The target is the bacterial YcgL domain-containing protein BW247_15695, and the binder is a nanobody.

Target sequence: MKCFVYRSERRADTYLYLPRADDFSTVPEALMRVFGKASLALEFELTPARKLAQAEPRQVMESLREQGFYLQMPPANETLI

Starting nanobody sequence: QVQLVESGGGSVQAGGSLRLSCAASGNTSSILNFGWFRQAPGKEREGVAALAILVSETYYADSVKGRFTVSLDNAKNTVYLQMNSLKPEDTALYYCAATKTFVARNVLRASRYDYWGQGTQVTVSA

Predicted starting complex, target first:
């Protein structure tokens, strides 16, 4: 499946994966407020065998199928509540 | 590795209240969603309530809306399910679940969750 990766301007090392370029319609408004301005960083073909630096490809594919996006947070995120 | 331990289950008369607790331990700082699920004998496991931590949003099954409230005490890494106006049909084994994936759609679906507790029994007498 096609995958479009957007970098968050507001949050370091935080990325949003979409199945269609510039289509944020599936992303909750509340999440977009936390994520901030998005800039396209990468476009690639996602397969179960694709190696990703900080994500499991099958988990990303499932999230894209089930909700139309995948949020990648940095490994030690202490910003929640 | 995340471990979840439920407590607070028990027996209560219809119309009564119980508060379930779910203590999370291990690598809990990466958890993005919690969920409460239940399974009655001979039935499929069903989602009851969920919390998306990053956006502070809660979700409820229609059968429990207005009666159940999910909440998080982040300092204690503990998720609660306040259950009011209990009915006999609420009788079930209740499970706490968590995931490191941000989930905002179909949040009451068990397949969205990676970590599970052992469950705590809730029994509501007529």
């Amino acid at each position: 499946m096609k995958c479009f990766v957007y970098r968050s301007e507001r949050r370091a090392d935080t990325y949003l994966y979409l199945p269609r370029a510039d289509d944020f319609s599936t992303v909750p408004e509340a999440l977009m407020r936390v994520f901030g301005k998005a800039s396209l960083a990468l476009e690639f073909e996602l397969t179960p065998a694709r190696k990703l630096a900080q994500a499991e490809p099958r988990q990303v594919m499932e999230s894209l199928r089930e909700q139309g996006f995948y949020l990648q947070m940095p490994p030690a995120n202490e910003t929640l509540i | 590795q995340v471990q979840l331990v439920e407590s607070g289950g028990g027996s209560v008369q219809a119309g009564g209240s119980l508060r379930l607790s779910c203590a999370a331990s291990g690598n809990t700082s990466s958890i993005l969603n919690f969920g409460w699920f239940r399974q009655a004998p001979g039935k499929e496991r069903e989602g009851v309530a969920a919390l998306a931590i990053l956006v502070s949003e809660t979700y409820y099954a229609d059968s429990v809306k207005g009666r159940f409230t999910v909440s998080l005490d982040n300092a204690k890494n503990t998720v609660y399910l306040q259950m009011n106006s209990l009915k006999p049909e609420d009788t079930a084994l209740y499970y706490c679940a968590a995931t490191k994936t941000f989930v905002a759609r179909n949040v009451l679906r068990a397949s969205r969750y990676d970590y599970w507790g052992q469950g705590t029994q809730v029994t509501v007498s007529a």

Every structure and every outcome described here is computed; no experiment has tested any of them, so read each effect as a model's prediction. Residues are numbered sequentially along each chain as shown.

The first mutant carries L54N, in the binder's CDR2 loop. It is predicted to bind much worse than the starting design. Leu54 rests against Val34, on a helix of the target. With Asn54 the model no longer settles on a reliable placement for the nanobody, so the new side chain's contacts can't be read. A likely reason is polarity: asparagine is a poor substitute for leucine against a greasy residue like valine. The starting design remains the best so far.

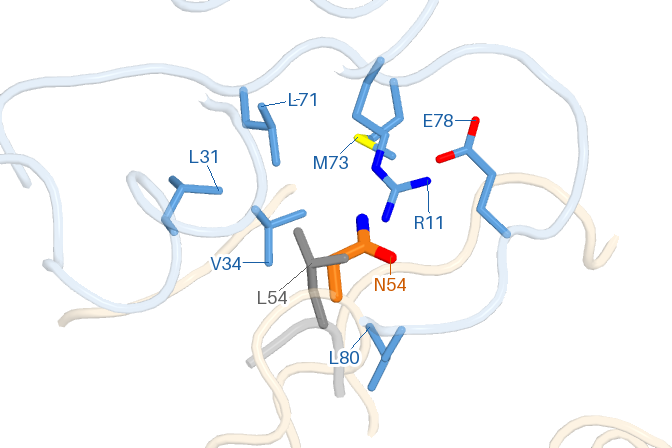
The L54N substitution, with the old side chain in gray, the new one in orange and target residues, including Val34, Leu71 and Met73, in blue. Dashes in these pictures mark polar contacts in a single prediction; the text follows the consensus of the predictions, so the two can differ.

The next mutant has L32Q, in CDR1. The calculation favors it over the starting design. Leu32 packs against the target's Met73, while Gln32 only grazes that methionine. Judged by contacts alone, this looks like a loss, so they don't explain the predicted gain. L32Q is carried forward, and the best design so far now has Gln32.

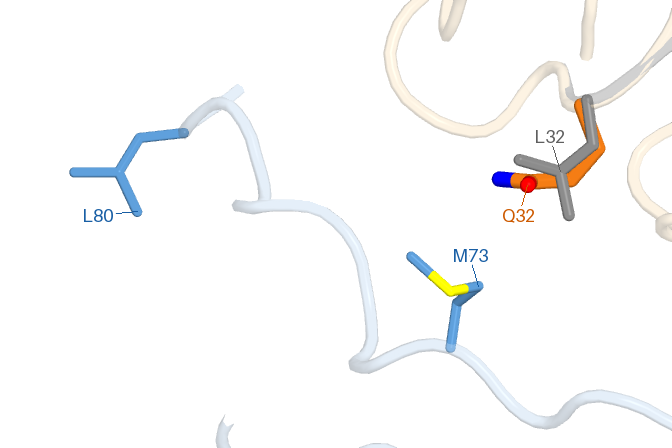
The L32Q substitution in CDR1, shown with target residues Met73 and Leu80.

Three substitutions come together in the following mutant: S30G and Q32R in CDR1, and T101S in CDR3. Together they are predicted to destabilize the complex severely. Beforehand, all three positions make only light contact with the target: Ser30 with Ala76, Gln32 with Met73 and Thr101 with Tyr70. Afterwards the model finds no dependable arrangement of the two proteins. Nothing here separates the three changes, and such slight starting contacts don't explain so large a drop. The best design so far is unchanged.

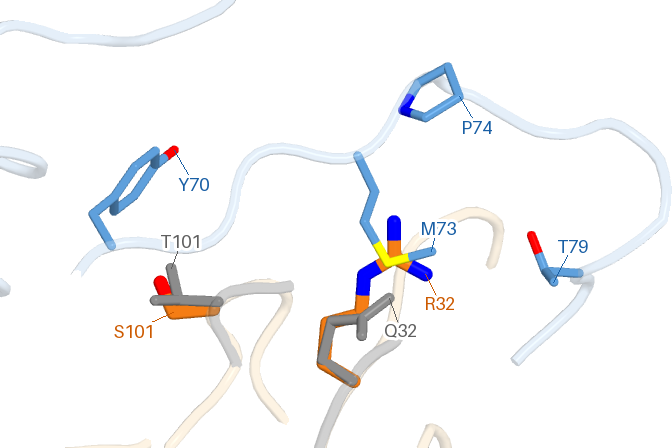
Q32R and T101S, two of this mutant's three substitutions, near target residues Tyr70, Met73, Pro74 and Thr79.

Another triple mutant combines V55F in CDR2 with R105G and R109K in CDR3. By the model, it is far less likely to bind. In the best design so far, Val55 packs on Ala30 and Leu31 of a target helix, Arg105 lies along Gln67 and also reaches it with a backbone hydrogen bond, and Arg109 forms a salt bridge with Glu66. The mutant has no trustworthy predicted pose, so the fate of these contacts is unknown. Any of the three changes could be responsible, and none is carried forward.

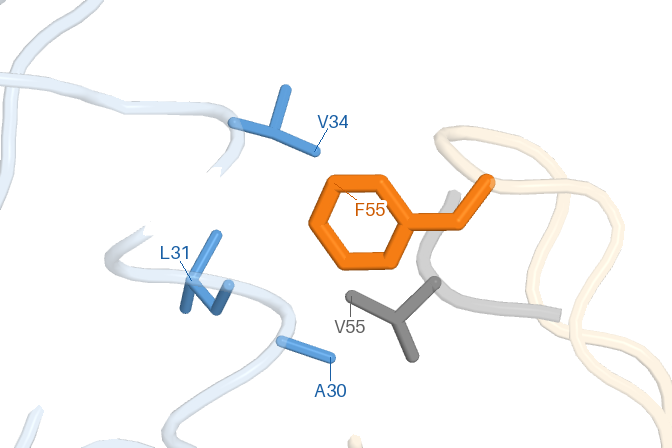
The V55F substitution from this triple mutant, beside target residues Ala30, Leu31 and Val34.

N27K in CDR1, L54R in CDR2 and R112E in CDR3 make up the next mutant. It is computed to be strongly unfavorable. Asn27 only brushes the target's Ala76, but Leu54 packs on Val34 and Met73, and Arg112 packs on Glu66. Once more the predicted placement is unreliable. Charge may be part of the problem, since L54R puts a charged group where leucine meets greasy residues, but the three effects can't be told apart. The best design so far stands.

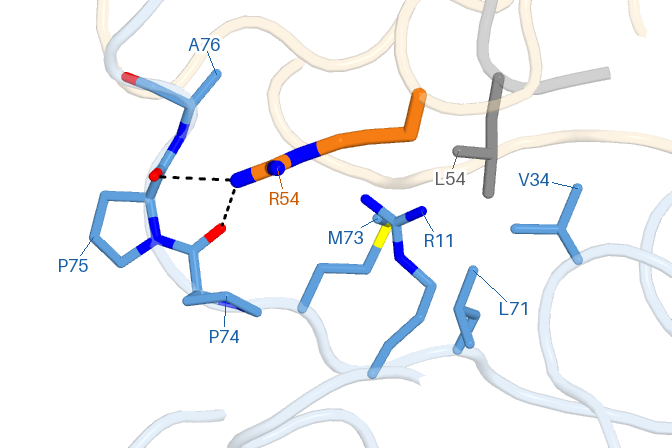
The L54R substitution from this triple mutant, near target residues Val34, Leu71, Met73 and Pro74.

V55F now appears by itself. The calculation disfavors it heavily, so this one substitution is enough to spoil the predicted complex without the two arginine changes that accompanied it earlier. Val55 sits against Ala30 and Leu31, and the model can't place the phenylalanine version with any assurance. Size is a plausible cause: phenylalanine is much bulkier than valine and may not fit against this helix. Val55 is kept.

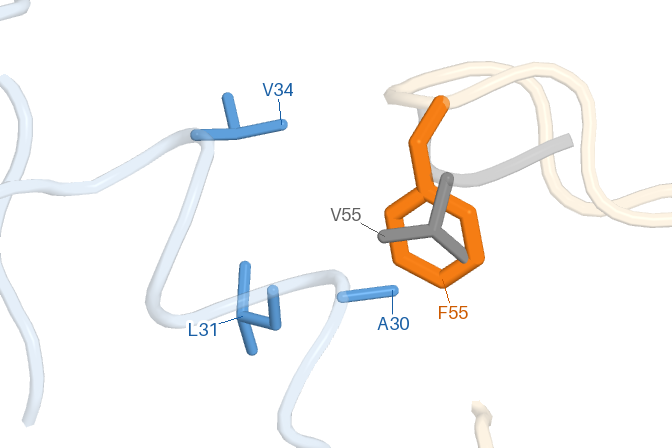
V55F as a single substitution, with target residues Ala30, Leu31 and Val34.

The same position is then changed with V55P. This mutant is also predicted to bind much worse. Proline is not large, so bulk is an unlikely culprit this time. It does restrict the backbone, and that may prevent CDR2 from taking the shape that lets Val55 meet Ala30 and Leu31. With no dependable pose to inspect, this remains a guess. The best design so far keeps its valine.

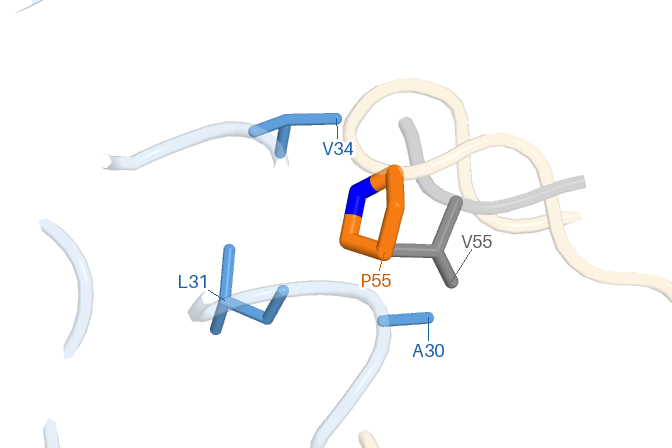
The V55P substitution in CDR2, with target residues Ala30, Leu31 and Val34.

In CDR3, the next substitution is R105K. It is predicted to stabilize the complex. Arg105 packs on the target's Gln67 and its backbone hydrogen-bonds to the same residue; Lys105 does both as well. The positive charge is also retained, so the contacts give no clear reason for the improvement. Lys105 joins Gln32 in the best design so far.

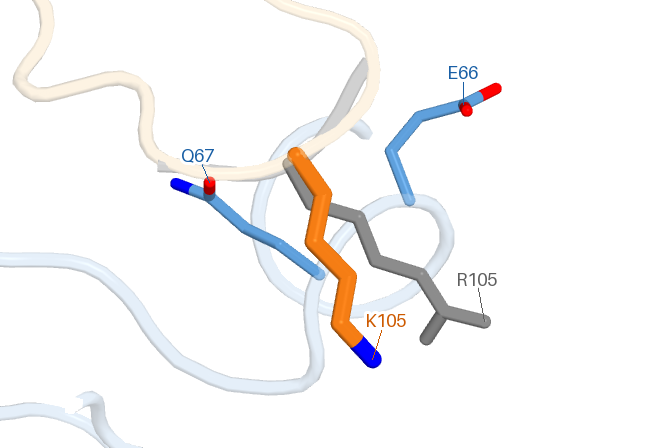
The R105K substitution in CDR3, beside target residues Glu66 and Gln67.

V55T returns to the CDR2 position facing the helix. The model rates it about level with the best design so far. Thr55 still packs on Ala30 and Leu31, and the neighboring binder residue Glu57 now packs on Ala30 too. Threonine is close to valine in size, which may be why it is tolerated here when phenylalanine and proline are not. With no clear gain, this mutant is not carried forward.

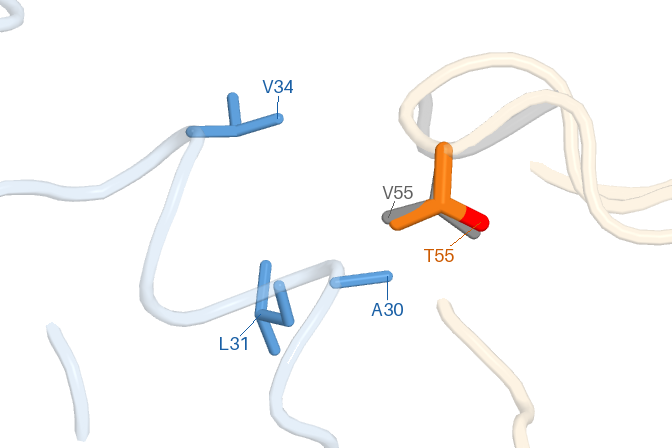
V55T as a single substitution, with target residues Ala30, Leu31 and Val34.

V55T then comes back in company, with S30Q in CDR1 and T101I in CDR3. The trio is more likely to bind, by the model. Gln30 lightly touches Pro74, Pro75 and Ala76, where Ser30 had no steady contact. Thr55 keeps its hold on Ala30 and Leu31, with Glu57 again against Ala30. Ile101 packs on Gln59, where Thr101 made only faint contacts. Since V55T alone changed little, the gain probably involves one or both of the other substitutions, though they aren't separated. All three are carried forward.

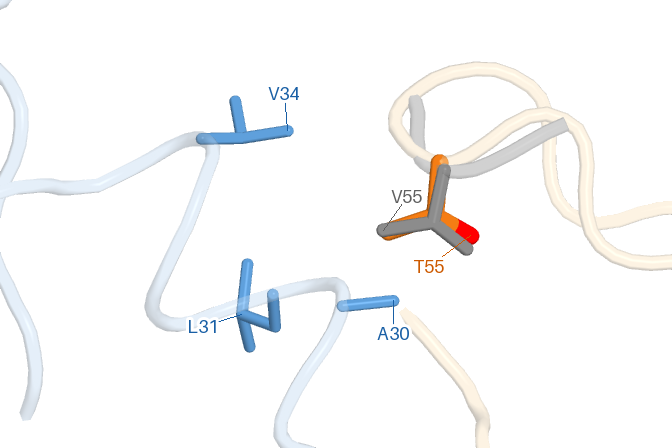
The V55T substitution from this triple mutant, with target residues Ala30, Leu31 and Val34.

The next pair is E57T in CDR2 and K105Y in CDR3. The calculation favors the combination. Thr57 gives up Glu57's contact with Ala30, while Tyr105 reaches much further than Lys105 did. It packs on Thr26, Pro28, Gln67 and Phe69, its side chain hydrogen-bonds to the backbone of Thr26, and its own backbone keeps the hydrogen bond to Gln67. A broad aromatic ring that can also hydrogen-bond seems well suited to this mixed surface, though the pair's effects aren't separated. Both changes enter the best design so far.

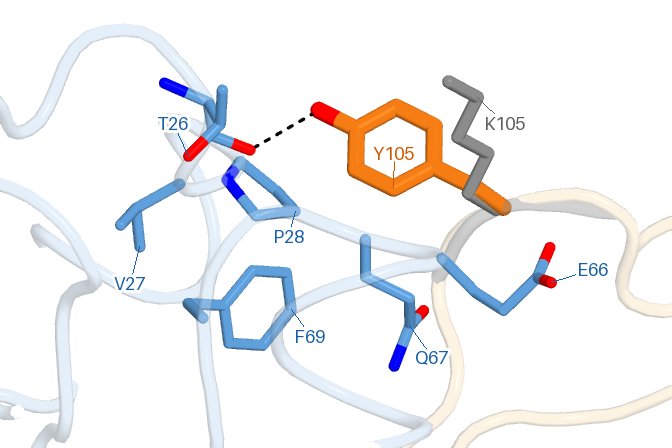
The K105Y substitution from this double mutant, near target residues Thr26, Pro28, Gln67 and Phe69.

Q32L restores the original leucine in CDR1. The predicted change is negligible. Leu32 packs on Met73, which Gln32 only skims, but Tyr105 no longer packs on Pro28. One contact gained and another lost may roughly cancel. The earlier advantage of glutamine over leucine therefore doesn't clearly carry over to this improved background. Gln32 stays.

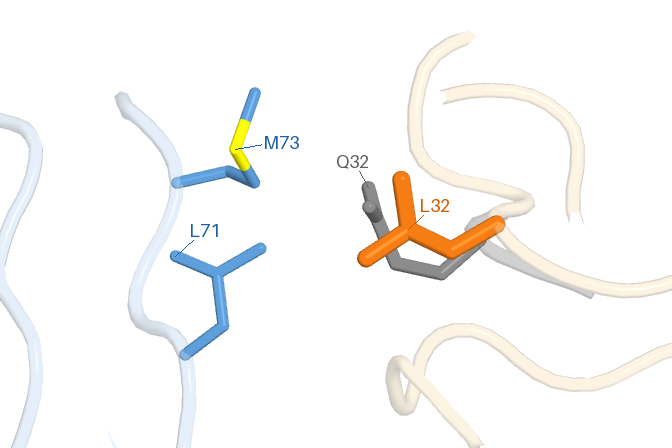
The Q32L substitution in CDR1, with target residues Leu71 and Met73.

I101S alters CDR3 where it meets Gln59. This mutant is predicted to bind worse. Ile101 packs on Gln59; Ser101 hydrogen-bonds to it instead, and Tyr105 loses its packing on Thr26. The new hydrogen bond evidently doesn't make up the difference in the calculation, perhaps because the small serine covers less of the surface. Ile101 is retained.

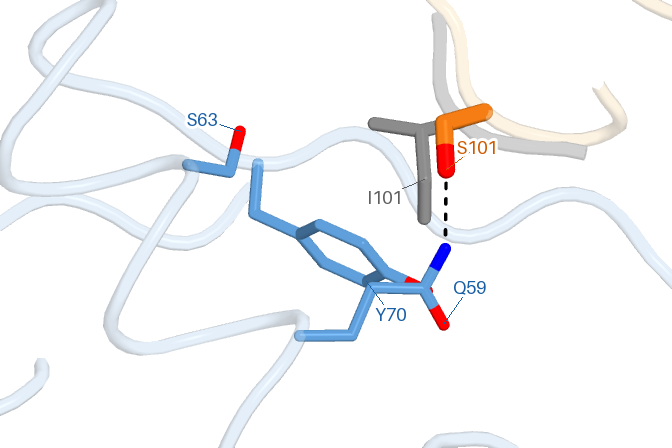
The I101S substitution in CDR3, with target residues Gln59, Ser63 and Tyr70.

S29T makes a small change in CDR1. The model sees essentially no difference. Ser29 makes only marginal contact with the target's Ala76, and so does Thr29. The two side chains are both small and polar, so a flat result is unsurprising. The best design so far keeps Ser29.

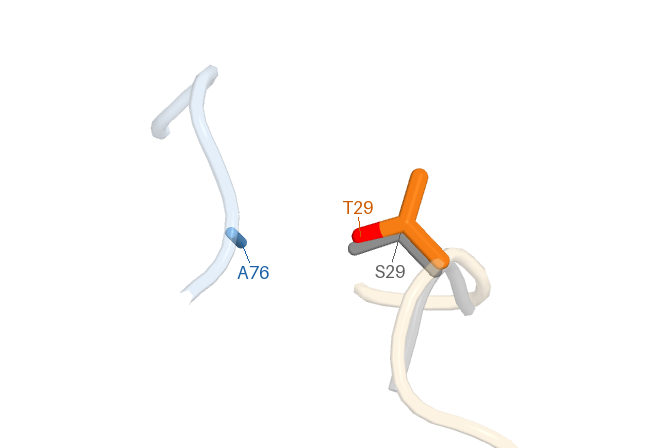
The S29T substitution in CDR1, beside target residue Ala76.

D114K reverses a charge in CDR3. It is computed to be neither favorable nor unfavorable. Neither Asp114 nor Lys114 holds any steady contact with the target, which fits the lack of effect. The substitution is not adopted.

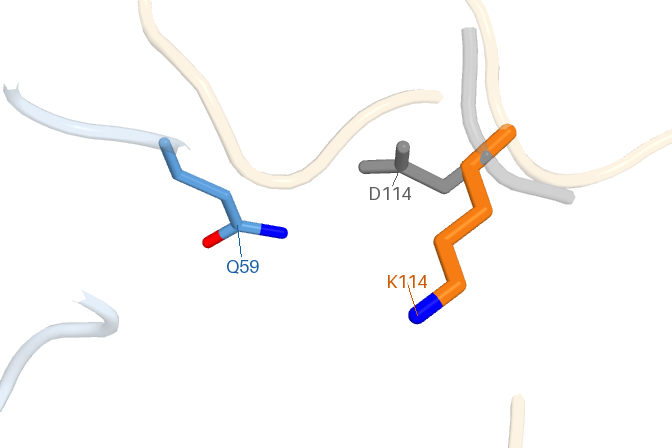
The D114K substitution in CDR3, shown with target residue Gln59.

I101V trims the side chain that I101S replaced with a polar one. The predicted binding is practically unchanged. Val101 packs on Gln59 just as Ile101 does, which suggests that a branched, greasy side chain of either size serves here. Ile101 remains in the best design so far.

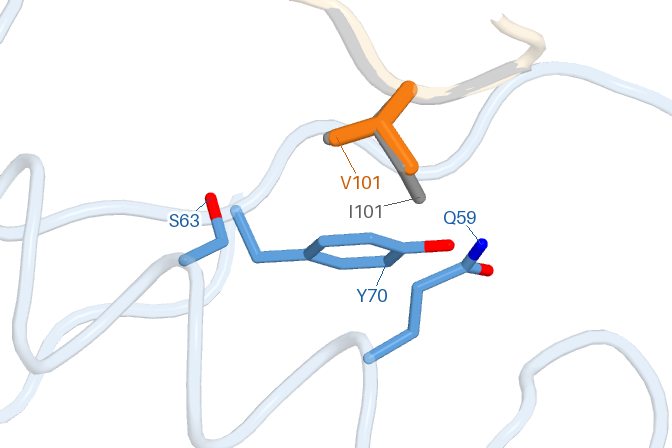
The I101V substitution in CDR3, with target residues Gln59, Ser63 and Tyr70.

R112E, seen earlier only in a group, is now made alone. It is predicted to destabilize the complex greatly. Arg112 packs on Glu66; Glu112 has no steady contact, and the whole nanobody shifts. Ser29 and Gln30 pick up contacts with Ala76 and Met73, but Thr55 loses Leu31, Ala104 loses its backbone hydrogen bond to Gln67, and Tyr105 loses its hydrogen bond to the backbone of Thr26. Repulsion between two negative charges is the likely trigger. Arg112 is kept.

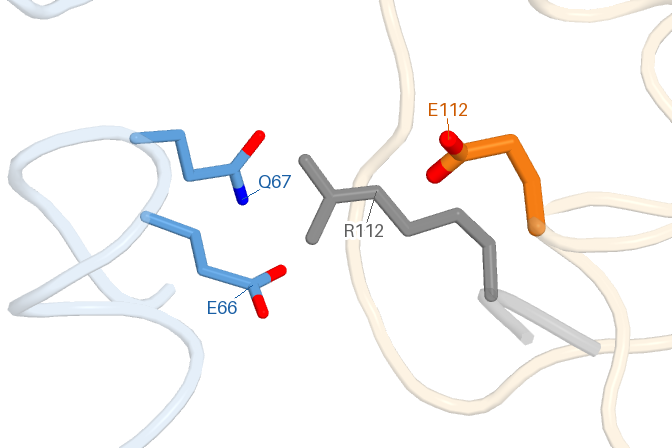
The R112E substitution in CDR3, with target residues Glu66 and Gln67.

L54S tests a small polar side chain in CDR2. The calculation disfavors it, though less drastically than it did L54N in the starting design. Leu54 packs on Val34 and Met73, whereas Ser54 barely reaches them or Leu71. Losing greasy surface is the probable reason. Leu54 stays in place.

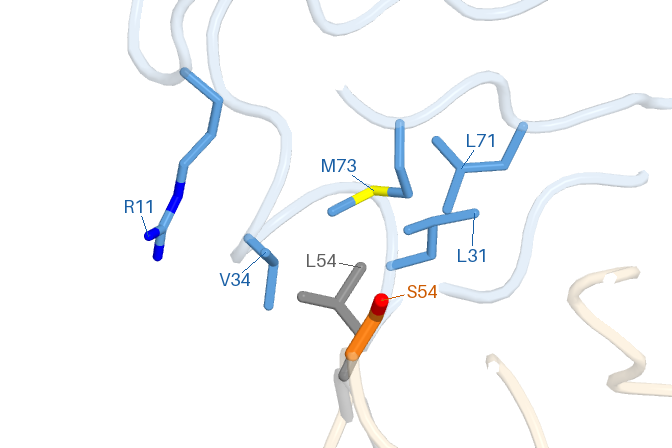
The L54S substitution in CDR2, with target residues Val34, Leu71 and Met73.

The best design overall is the one that gained E57T and K105Y. Compared with the starting nanobody it carries S30Q, L32Q, V55T, E57T, T101I and R105Y, and it is predicted to bind far better, with a confidently modelled interface.

Best nanobody sequence: QVQLVESGGGSVQAGGSLRLSCAASGNTSQIQNFGWFRQAPGKEREGVAALAILTSTTYYADSVKGRFTVSLDNAKNTVYLQMNSLKPEDTALYYCAATKIFVAYNVLRASRYDYWGQGTQVTVSA

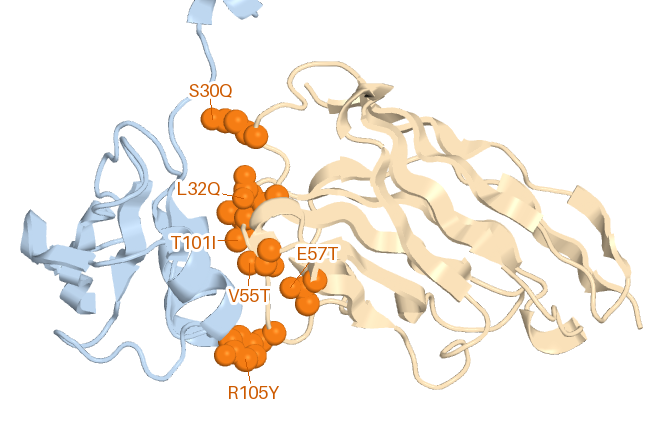
The whole complex of the best design, with the target in pale blue, the nanobody in pale orange and the side chains that differ from the start as orange spheres.

What does this target want from a binder? The predictions favor a greasy residue at 54, against Val34 and Met73: leucine outperforms asparagine and serine, and the one mutant with arginine there also fails, though in company. Position 55 meets Ala30 and Leu31 and wants something compact, valine or threonine, not phenylalanine or proline. Position 101, over Gln59, suits isoleucine or valine better than serine.

At 105, tyrosine makes the widest contacts, spanning Thr26, Pro28, Gln67 and Phe69, although its benefit was seen only together with E57T. Near Glu66, the predictions favor keeping Arg112 and avoiding a negative charge there. Arg109 forms a salt bridge with the same glutamate and is sensibly kept, but its importance was never isolated. Phe102, which packs on Leu31, Phe69 and Leu71, and Ala104, which packs on Pro28, both also hydrogen-bond to Gln67 through their backbones; they were never varied, so their roles are inferred from contacts alone.

The CDR1 edge is less clear. Gln32 helped early but was matched by leucine later, and Gln30 arrived as part of a group. Positions 29 and 114 offer little leverage, at least for the substitutions tried.